Edits to an antibody Fv designed against NapD

The target was the chaperone NapD from Marinobacter.

Target sequence: MPEQCHIASLLVHVRPDASQGLMDYLAAHRDIEVHAASPEGKLVLVVERSRPDGITDALEQLAGQPGVVNCVLIYHESMTAMEGDQVLTGSAGAPAA

Starting Fv, with each chain numbered sequentially: VH: EVQLVESGGGLVQPGGSLRLSCAASGFTSSYSVYHWVRQAPGKGLEWVASIKTYNGNTYYADSVKGRFTISADTSKNTAYLQMNSLRAEDTAVYYCARRPLSLDPELQQPYWGQGTLVTVSS VL: DIQMTQSPSSLSASVGDRVTITCRASQSIIFRLAWYQQKPGKAPKLLIYSASTLASGVPSRFSGSRSGTDFTLTISSLQPEDFATYYCQQDRRGRLTFGQGTKVEIK

Modelled complex:
């Protein structure tokens, strides 16, 4: 079967006093990029996985981390890596580089 | 007023070493991603290395891996590029770029320094 | 690494012309593409990020688009200050690759 690529942007709200602990946890997860962070504990994360359950797994793992108040998917795109890009026109909300 | 100032460039013999600095000032956030990007005379832009200051993760172009080391000191708002085993093909202007980790899209854009020249010649 | 093939390598144009520059990625980069402008002796300036989003302070005559692994920078009506070299840049998975550059010159 062709390998798939799933990319998602997540909005995570963590209590400010737990924010550094979450970032330390994410250091070991190089497939999760911290794209933006605020002093109030809002993080925008970008996750790339080969299977759709990998995005769900990431959401569950993040929701279970100390101090996480909320973790939501804000953008998801999938494609077949071997067959090229099948992005729908009007996909939106991608984080800046 | 945001500034990035590169320093440490100069003339060095093949096999020599240099350390470049990128001093950042005027930023409100300590979290960022630093990039080193070089440009050989008359040539295009080439990415060299990156560091994410929030977790210390580093990334290197294959052409410099094992010879160059990127680092950052967040207390000084400064990134460094240690360049060892220099070769003539490393001759370039070295630019530092810094992208703040801000939720505000206007503040997320990368800032660039003016570059510092490294010349590797016998 | 992902290769970025940029074309043309140079072009000559007059003020007021519509200019189109393309980049092709060697594999999917999704939307992770930026366009930069560089003038001689100056640092690169970001024009477009995420394939089609205009950077702050960039004139609306600049636009970007994506079709699969093909990306296009368009200048709708070239101005005197637009004579420069343009680069595309991908950043998927923390690694950056630039296209070879396109020099836009006065005809």
């Amino acid at each position: 079967m062709p390998e798939q690529c799933h990319i998602a942007s997540l909005l995570v709200h963590v209590r400010p006093d737990a924010s550094q602990g979450l970032m330390d946890y994410l250091a070991a997860h190089r497939d999760i990029e911290v794209h933006a962070a605020s002093p109030e504990g809002k993080l925008v994360l970008v996750v790339e996985r080969s299977r759709p359950d990998g995005i769900t797994d990431a959401l569950e793992q993040l929701a279970g981390q100390p101090g996480v108040v909320n973790c939501v998917l804000i953008y998801h795109e999938s494609m077949t890596a071997m067959e090229g890009d099948q992005v729908l026109t009007g996909s939106a909300g991608a984080p800046a580089a | 007023e945001v500034q990035l100032v590169e320093s440490g460039g100069g003339l060095v013999q093949p096999g020599g070493s240099l350390r470049l600095s990128c001093a950042a000032s005027g930023f409100t956030s300590s979290y960022s991603v630093y990039h080193w990007v070089r440009q050989a005379p008359g040539k295009g832009l080439e990415w060299v290395a990156s560091i994410k200051t929030y977790n210390g993760n580093t990334y290197y172009a294959d052409s410099v891996k094992g010879r160059f080391t990127i680092s950052a000191d967040t207390s000084k708002n400064t990134a460094y590029l240690q360049m060892n085993s220099l070769r003539a093909e490393d001759t370039a202007v070295y630019y530092c770029a810094r992208r703040p980790l801000s939720l505000d899209p206007e503040l997320q854009q990368p800032y660039w320094g003016q570059g510092t020249l490294v010349t590797v010649s016998s | 690494d992902i290769q970025m093939t940029q074309s043309p390598s140079s072009l000559s144009a007059s003020v007021g012309d519509r200019v189109t520059i393309t980049c092709r990625a060697s594999q999917s980069i999704i939307f992770r593409l930026a366009w930069y402008q560089q003038k001689p002796g100056k640092a690169p300036k970001l024009l477009i990020y995420s394939a089609s989003t205009l950077a702050s302070g960039v004139p609306s005559r600049f636009s970007g688009s994506r079709s699969g692994t093909d990306f296009t920078l368009t200048i709708s009506s070239l101005q005197p200050e637009d004579f420069a070299t343009y680069y595309c840049q991908q950043d998927r998975r923390g690694r950056l690759t630039f296209g070879q550059g396109t020099k836009v010159e006065i005809k």

All structures and binding outcomes were computational predictions, and none came from an experiment.

Round 1 introduced VH Y54W + VL R93Y into the starting design. VH Tyr54, in CDR-H2, lay against NapD Val34 and hydrogen-bonded to its backbone, while VL Arg93, in CDR-L3, formed a salt bridge with NapD Glu48. The variant was predicted to associate far less readily, and the starting design remained the current lead. The tryptophan touched NapD Met23 and Val34 but made no backbone hydrogen bond, and the new tyrosine replaced the salt bridge with a hydrogen bond. Either lost interaction could have accounted for the decline.

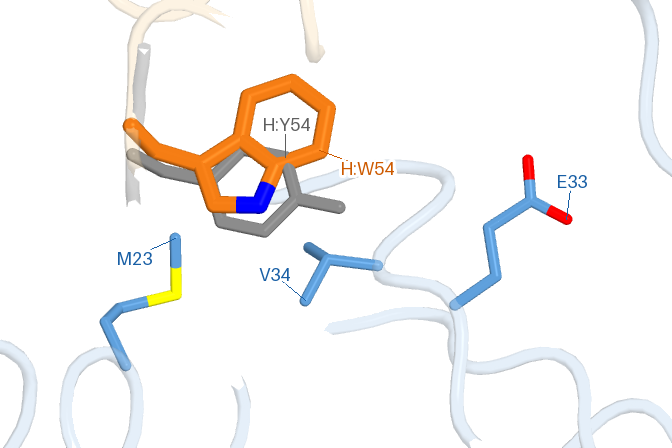
VH Y54W beside NapD Met23, Glu33 and Val34, with the old side chain in gray, the new one in orange and target residues in blue. The close-ups each come from a single predicted structure, whose polar contacts are dashed; the discussion ignores those that don't recur across predictions.

Round 2 tested VL R32I + Y49F + R92K. VL Arg32 (CDR-L1) and VL Arg92 (CDR-L3) formed salt bridges with NapD Glu33 and Glu48, respectively, and VL Tyr49, in the framework, rested on NapD Ala96. The result was a large predicted loss of affinity, and the edits were dropped. In a shifted pose, VL Lys92 kept its bridge, VL Phe49 had no stable partner, and VL Ile32 lay against NapD His35. VH Lys52 now paired with NapD Glu33, but VL Asp91 also came close to that acid. The missing arginine and the resulting proximity of like charges were a plausible cause.

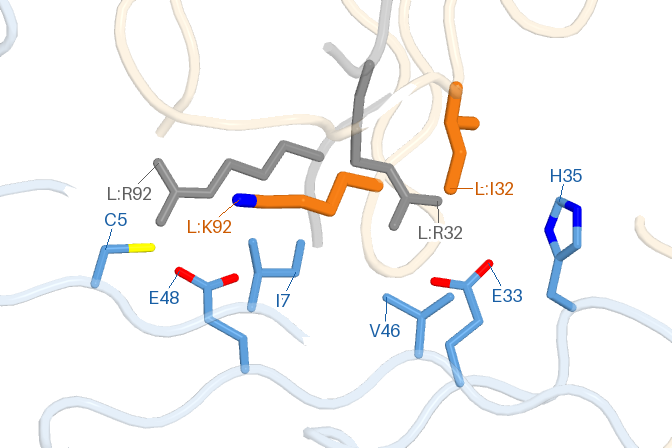
VL R92K and R32I near NapD Glu33, His35, Val46 and Glu48.

Round 3 combined VL S28T + Y49G. VL Ser28, in CDR-L1, only grazed NapD Met79 and Asp85, and VL Tyr49 contacted NapD Ala96. With these edits, the modelled complex was about as tight as before, and the current lead stood. VL Thr28 settled against NapD Met79, while the glycine made no lasting contact. The framework tyrosine therefore appeared dispensable, although a small gain from threonine could have masked a small loss.

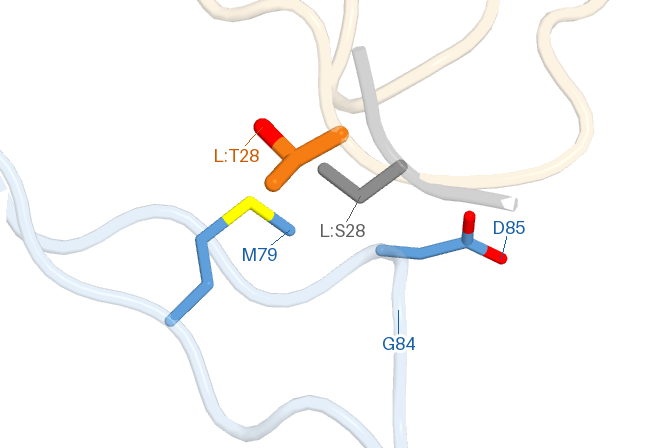
VL S28T near NapD Met79, Gly84 and Asp85.

Round 4 made two CDR-H2 edits, VH N55S + Y59N. VH Asn55 sat against Ala27 in a NapD helix, and VH Tyr59 against Arg30 in a NapD loop. Against the current lead, the variant won on predicted affinity, and both edits were carried forward. VH Ser55 retained the alanine contact, whereas VH Asn59 scarcely reached the arginine. A smaller side chain may have fitted better beside the helix, but the contacts did not explain the gain, and neither edit was tested alone.

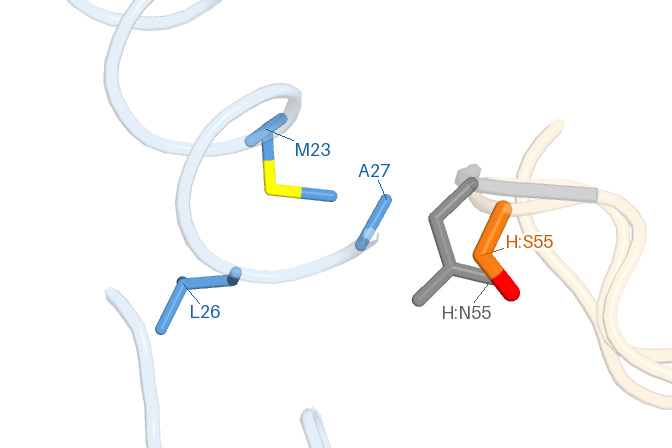
VH N55S beside NapD Met23, Leu26 and Ala27.

Round 5 applied VH Y54N + S55N. In the current lead, VH Tyr54 touched NapD Met23 and Val34 and hydrogen-bonded to the latter's backbone, while VH Ser55 touched NapD Ala27. With the pair installed, the Fv was expected to be a far inferior binder and was set aside. VH Asn54 contacted NapD Met23 and Ala37, and VH Asn55 also moved to that methionine. VH Lys52 picked up a bond to the backbone of NapD Val34, but neither VH Asn54 nor VH Leu101 covered the valine. Poorer burial of this hydrophobic patch probably contributed, perhaps along with the reversal at VH position 55.

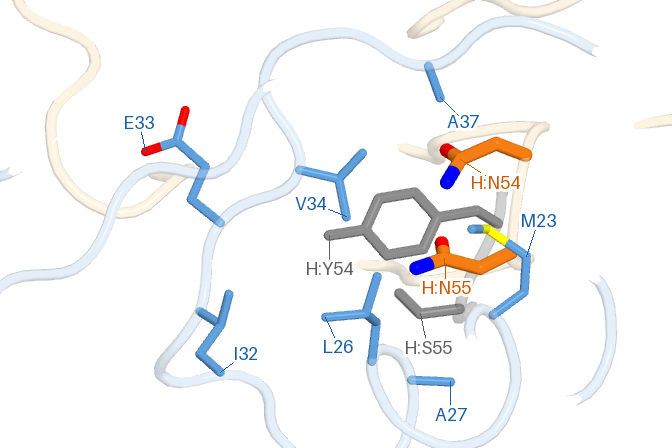
VH Y54N and S55N among NapD Met23, Ala27, Val34 and Ala37.

Round 6 examined VH Y54W + L103Y. VH Tyr54 held NapD Met23 and Val34 as before, and VH Leu103, in CDR-H3, lay on NapD Ala36, Ser38 and Lys42. The edits left predicted binding essentially unmoved and were not adopted. The tryptophan again lacked the backbone hydrogen bond, while VH Tyr103 extended to NapD Leu11 and Val44. A main-chain hydrogen bond with NapD Ala37 passed from VH Leu101 to VH Tyr103. Broader packing by the new tyrosine may have offset a cost from the tryptophan, or both edits may have been nearly neutral.

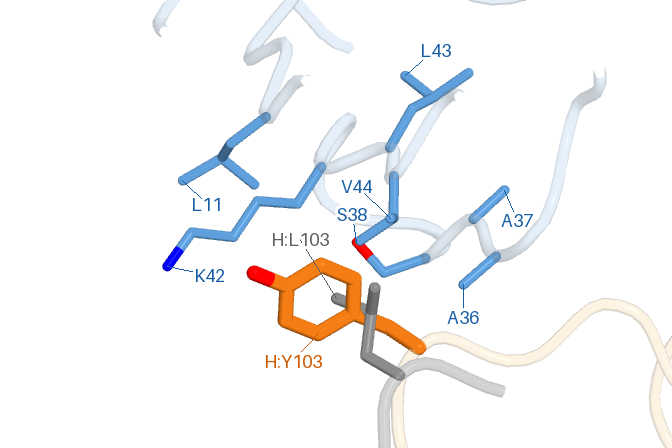
VH L103Y near NapD Leu11, Ala37, Ser38, Lys42 and Val44.

Round 7 paired VH L101E + VL R32I. VH Leu101, in CDR-H3, ran along NapD Val34, His35 and Ala36 and shared a main-chain hydrogen bond with NapD Ala37; VL Arg32 bridged to NapD Glu33. The variant was predicted to associate far less readily than the current lead and was discarded. It could not be placed reliably on the target, so its contacts were unknown. Chemically, putting a carboxylate on a largely nonpolar strand surface and removing the partner of a target acid were both likely to be costly.

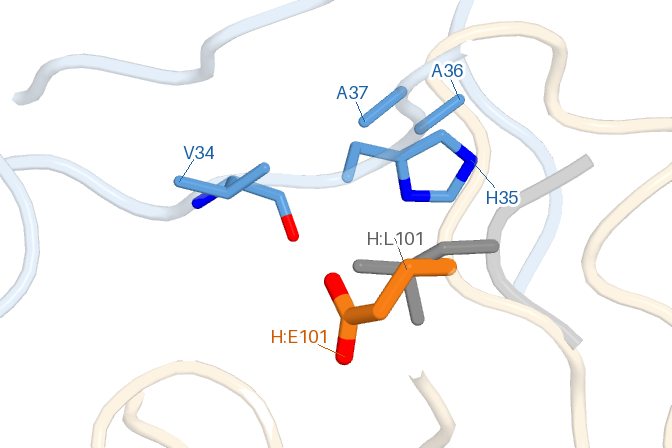
VH L101E superimposed on the earlier design's pose, with NapD Val34, His35, Ala36 and Ala37.

Round 8 introduced VH R99Y + VL R93N. VH Arg99, in CDR-H3, hydrogen-bonded to the backbone of NapD His35 and Ala97, and VL Arg93 paired with NapD Glu48. A large loss of predicted affinity followed, and the current lead was kept. The binding pose was too uncertain to assign new contacts. Both edits removed positive charge from a binder facing several acidic residues, which may have explained the loss, although their shares could not be separated.

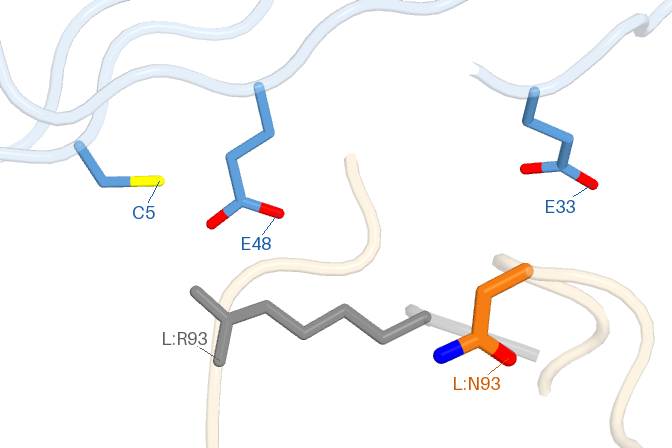
VL R93N with NapD Cys5, Glu33 and Glu48.

Round 9 tested VH S55E + L101F. VH Ser55 adjoined NapD Ala27, and VH Leu101 followed the NapD strand from Val34 to Ala37. When these edits were introduced, the complex was computed to be far weaker, and neither was retained. No dependable pose emerged. Both replacements were larger than the residues they displaced, so crowding was possible at either site, as was a penalty for the added negative charge.

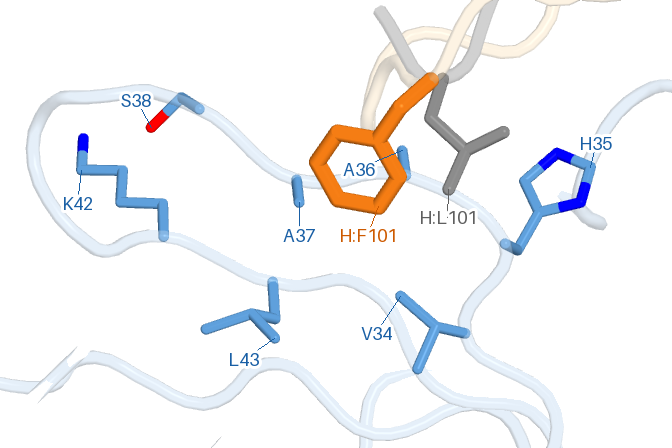
VH L101F superimposed on the earlier design's pose, with NapD Val34 to Ser38, Lys42 and Leu43.

Round 10 combined VH N59Y + VL I29F. VH Asn59 only brushed NapD Arg30, and VL Ile29, in CDR-L1, had no consistent target contact. The variant beat the current lead on predicted affinity and replaced it. The restored VH Tyr59 leaned on NapD Arg30, and VL Phe29 reached NapD Cys5, Ile7 and Met79, taking over contacts from its loop neighbours. The pose shifted, and VL Arg32 gained a hydrogen bond to NapD His35. An aromatic ring on that nonpolar patch offered a likely explanation, though the tyrosine may also have helped.

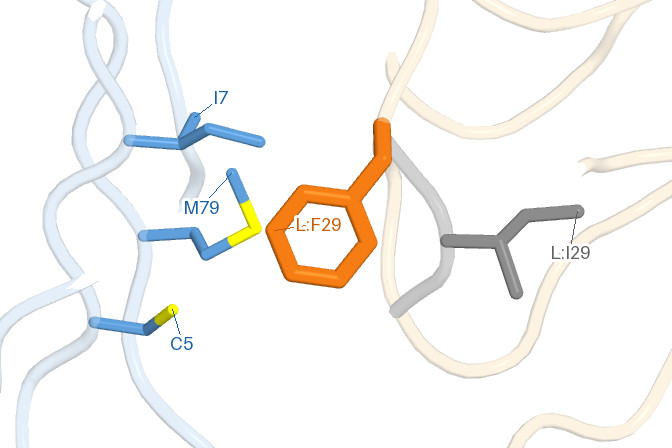
VL I29F beside NapD Cys5, Ile7 and Met79.

Round 11 applied VL F29I + R32Y. VL Phe29 covered NapD Cys5, Ile7 and Met79, and VL Arg32 engaged NapD Glu33 and His35. With both edits in place, the Fv was predicted to be an inferior binder, and the current lead stayed. VL Ile29 left the patch, although VL Ile30 regained NapD Ile7. VL Tyr32 hydrogen-bonded to NapD Ser9 and lay against NapD His35 and Val46. As the pose moved, VL Arg92 switched from NapD Glu48 to Glu33. The new contacts apparently did not make up for the lost phenylalanine packing and the rearranged salt bridges.

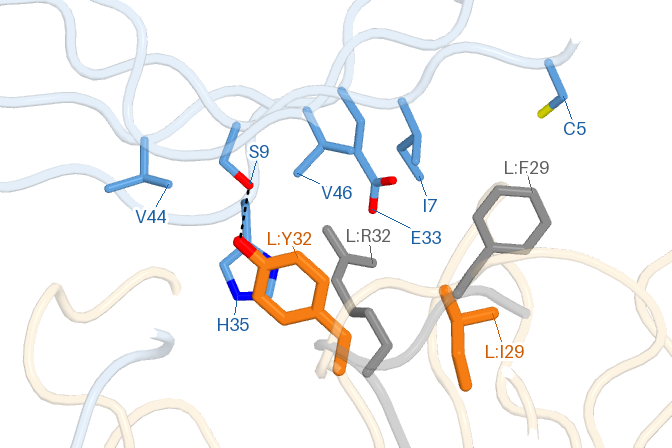
VL R32Y and F29I among NapD Cys5, Ile7, Ser9, Glu33, His35 and Val46.

Round 12 examined VH L103F + VL F29I + VL I30F. VH Leu103 touched NapD Ala36, Ser38 and Lys42, VL Phe29 occupied the patch around NapD Ile7, and VL Ile30 touched NapD Ala92. Together the edits pushed predicted binding upward, and the variant became the current lead. VH Phe103 kept the leucine's contacts and added NapD Ala37, Leu43 and Val44. In a shifted pose, VL Ile29 disengaged while VL Phe30 covered NapD Cys5, Ile7, Glu77 and Met79, and VL Arg32 lost its bond to NapD His35. The gain plausibly came from filling more of the strand surface while keeping a ring on the CDR-L1 patch, but no edit was isolated.

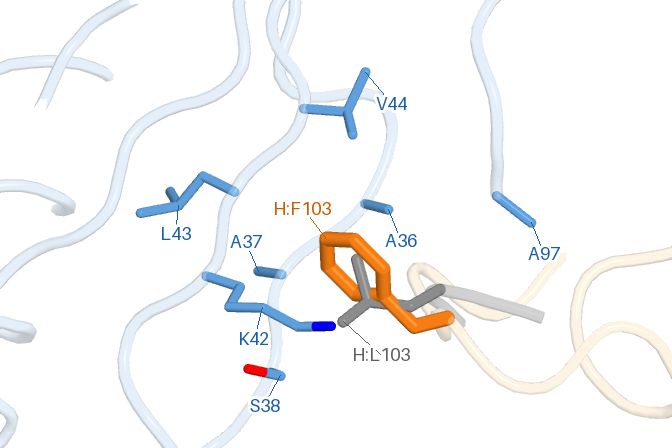
VH L103F near NapD Ala36, Ala37, Ser38, Lys42, Leu43 and Val44.

Round 13 made two CDR-L1 edits, VL Q27Y + F30N. VL Gln27 touched NapD Gly84, and VL Phe30 lay across NapD Cys5, Ile7, Glu77 and Met79. The variant was modelled as associating far less readily and was rejected. The pose changed, with VL Tyr27 lying along NapD Met79 to Met82 and hydrogen-bonding to the backbone there. VL Asn30 bonded to NapD Tyr75, and VL Phe31 lost NapD Ile7. These added polar contacts seemed a poor substitute for burying the hydrophobic patch.

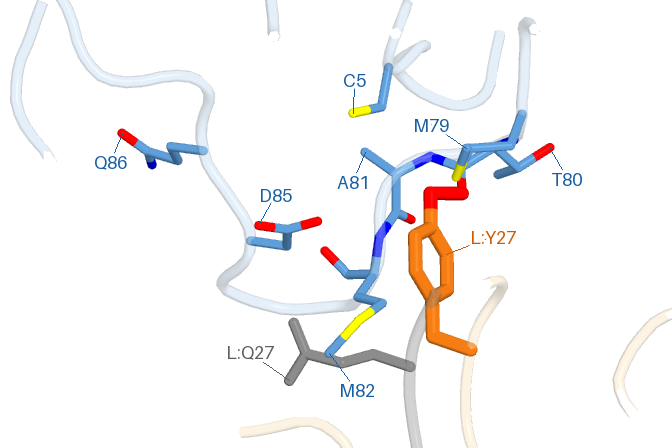
VL Q27Y beside NapD Met79, Thr80, Ala81 and Met82.

Round 14 tested VH Y59Q + VH F103H + VL R32K. VH Tyr59 by then only skimmed NapD Arg30, VH Phe103 spanned NapD Ala36 to Ser38 and Lys42 to Val44, and VL Arg32 paired with NapD Glu33. The outcome was a predicted loss of affinity, so the current lead was unchanged. VL Lys32 preserved the salt bridge and VH Gln59 made no stable contact, while VH His103 retained only NapD Ser38. Reduced packing by the smaller, more polar ring was the most evident candidate, though the other edits could have contributed.

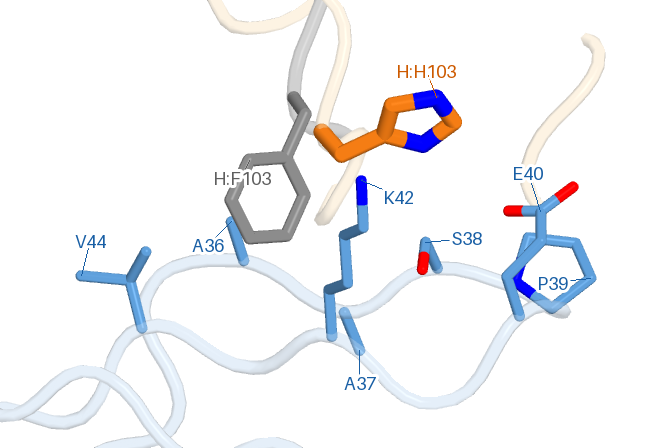
VH F103H near NapD Ala36, Ser38, Lys42 and Val44.

Round 15 paired VL F31M + S50H. VL Phe31, in CDR-L1, contacted NapD Ile7, Tyr75, Ala94 and Pro95, and VL Ser50, in CDR-L2, made marginal contact with NapD Ala94. With these edits, the predicted strength of the complex was little different, and the current lead was retained. VL Met31 kept only NapD Tyr75, and VL His50 just reached NapD His35. The other contacts of the phenylalanine therefore seemed to matter little, unless the histidine compensated.

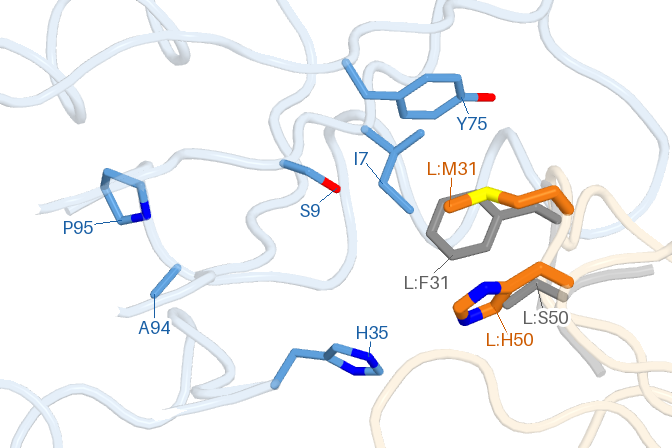
VL F31M and S50H among NapD Ile7, His35, Tyr75, Ala94 and Pro95.

The best design overall came from round 12. It differed from the start by VH N55S + VH L103F + VL I30F and was predicted to bind far better, with a confidently modelled interface.

Final Fv: VH: EVQLVESGGGLVQPGGSLRLSCAASGFTSSYSVYHWVRQAPGKGLEWVASIKTYSGNTYYADSVKGRFTISADTSKNTAYLQMNSLRAEDTAVYYCARRPLSFDPELQQPYWGQGTLVTVSS VL: DIQMTQSPSSLSASVGDRVTITCRASQSIFFRLAWYQQKPGKAPKLLIYSASTLASGVPSRFSGSRSGTDFTLTISSLQPEDFATYYCQQDRRGRLTFGQGTKVEIK

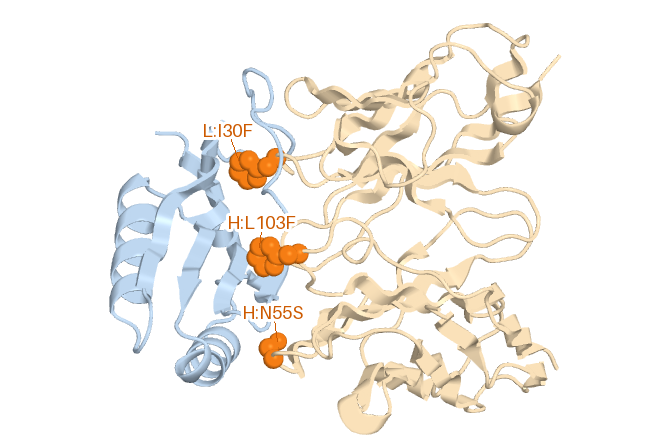
The whole final complex, with NapD in pale blue, the Fv in pale orange and the side chains changed from the start as orange spheres.

Taken together, the predictions favored aromatic side chains on two surfaces of NapD. The strand surface around NapD Ala36 and Val44 suited phenylalanine at VH 103, with tyrosine apparently tolerated. The patch of NapD Cys5, Ile7 and Met79 suited a phenylalanine from CDR-L1, at VL 29 or, as in the best design, VL 30. The favored designs also kept VH Tyr54, Arg99 and Leu101, which combined packing and backbone hydrogen bonds along NapD Val34 to Ala37, and a small serine at VH 55. Positive charge faced the target's acids, with VL Arg32 at NapD Glu33, VL Arg92 and Arg93 at NapD Glu48, and the framework residue VL Arg66 at NapD Glu77.

The predictions disfavored variants that put asparagine or histidine in place of the aromatic residues at VH 54, VH 103 or VL 30, placed glutamate or phenylalanine at VH 101, or removed the charge at VL 32, VL 93 or VH 99. VL positions 28, 31, 49 and 50 appeared more permissive. Because every round changed several residues, these preferences remained inferences from combined edits.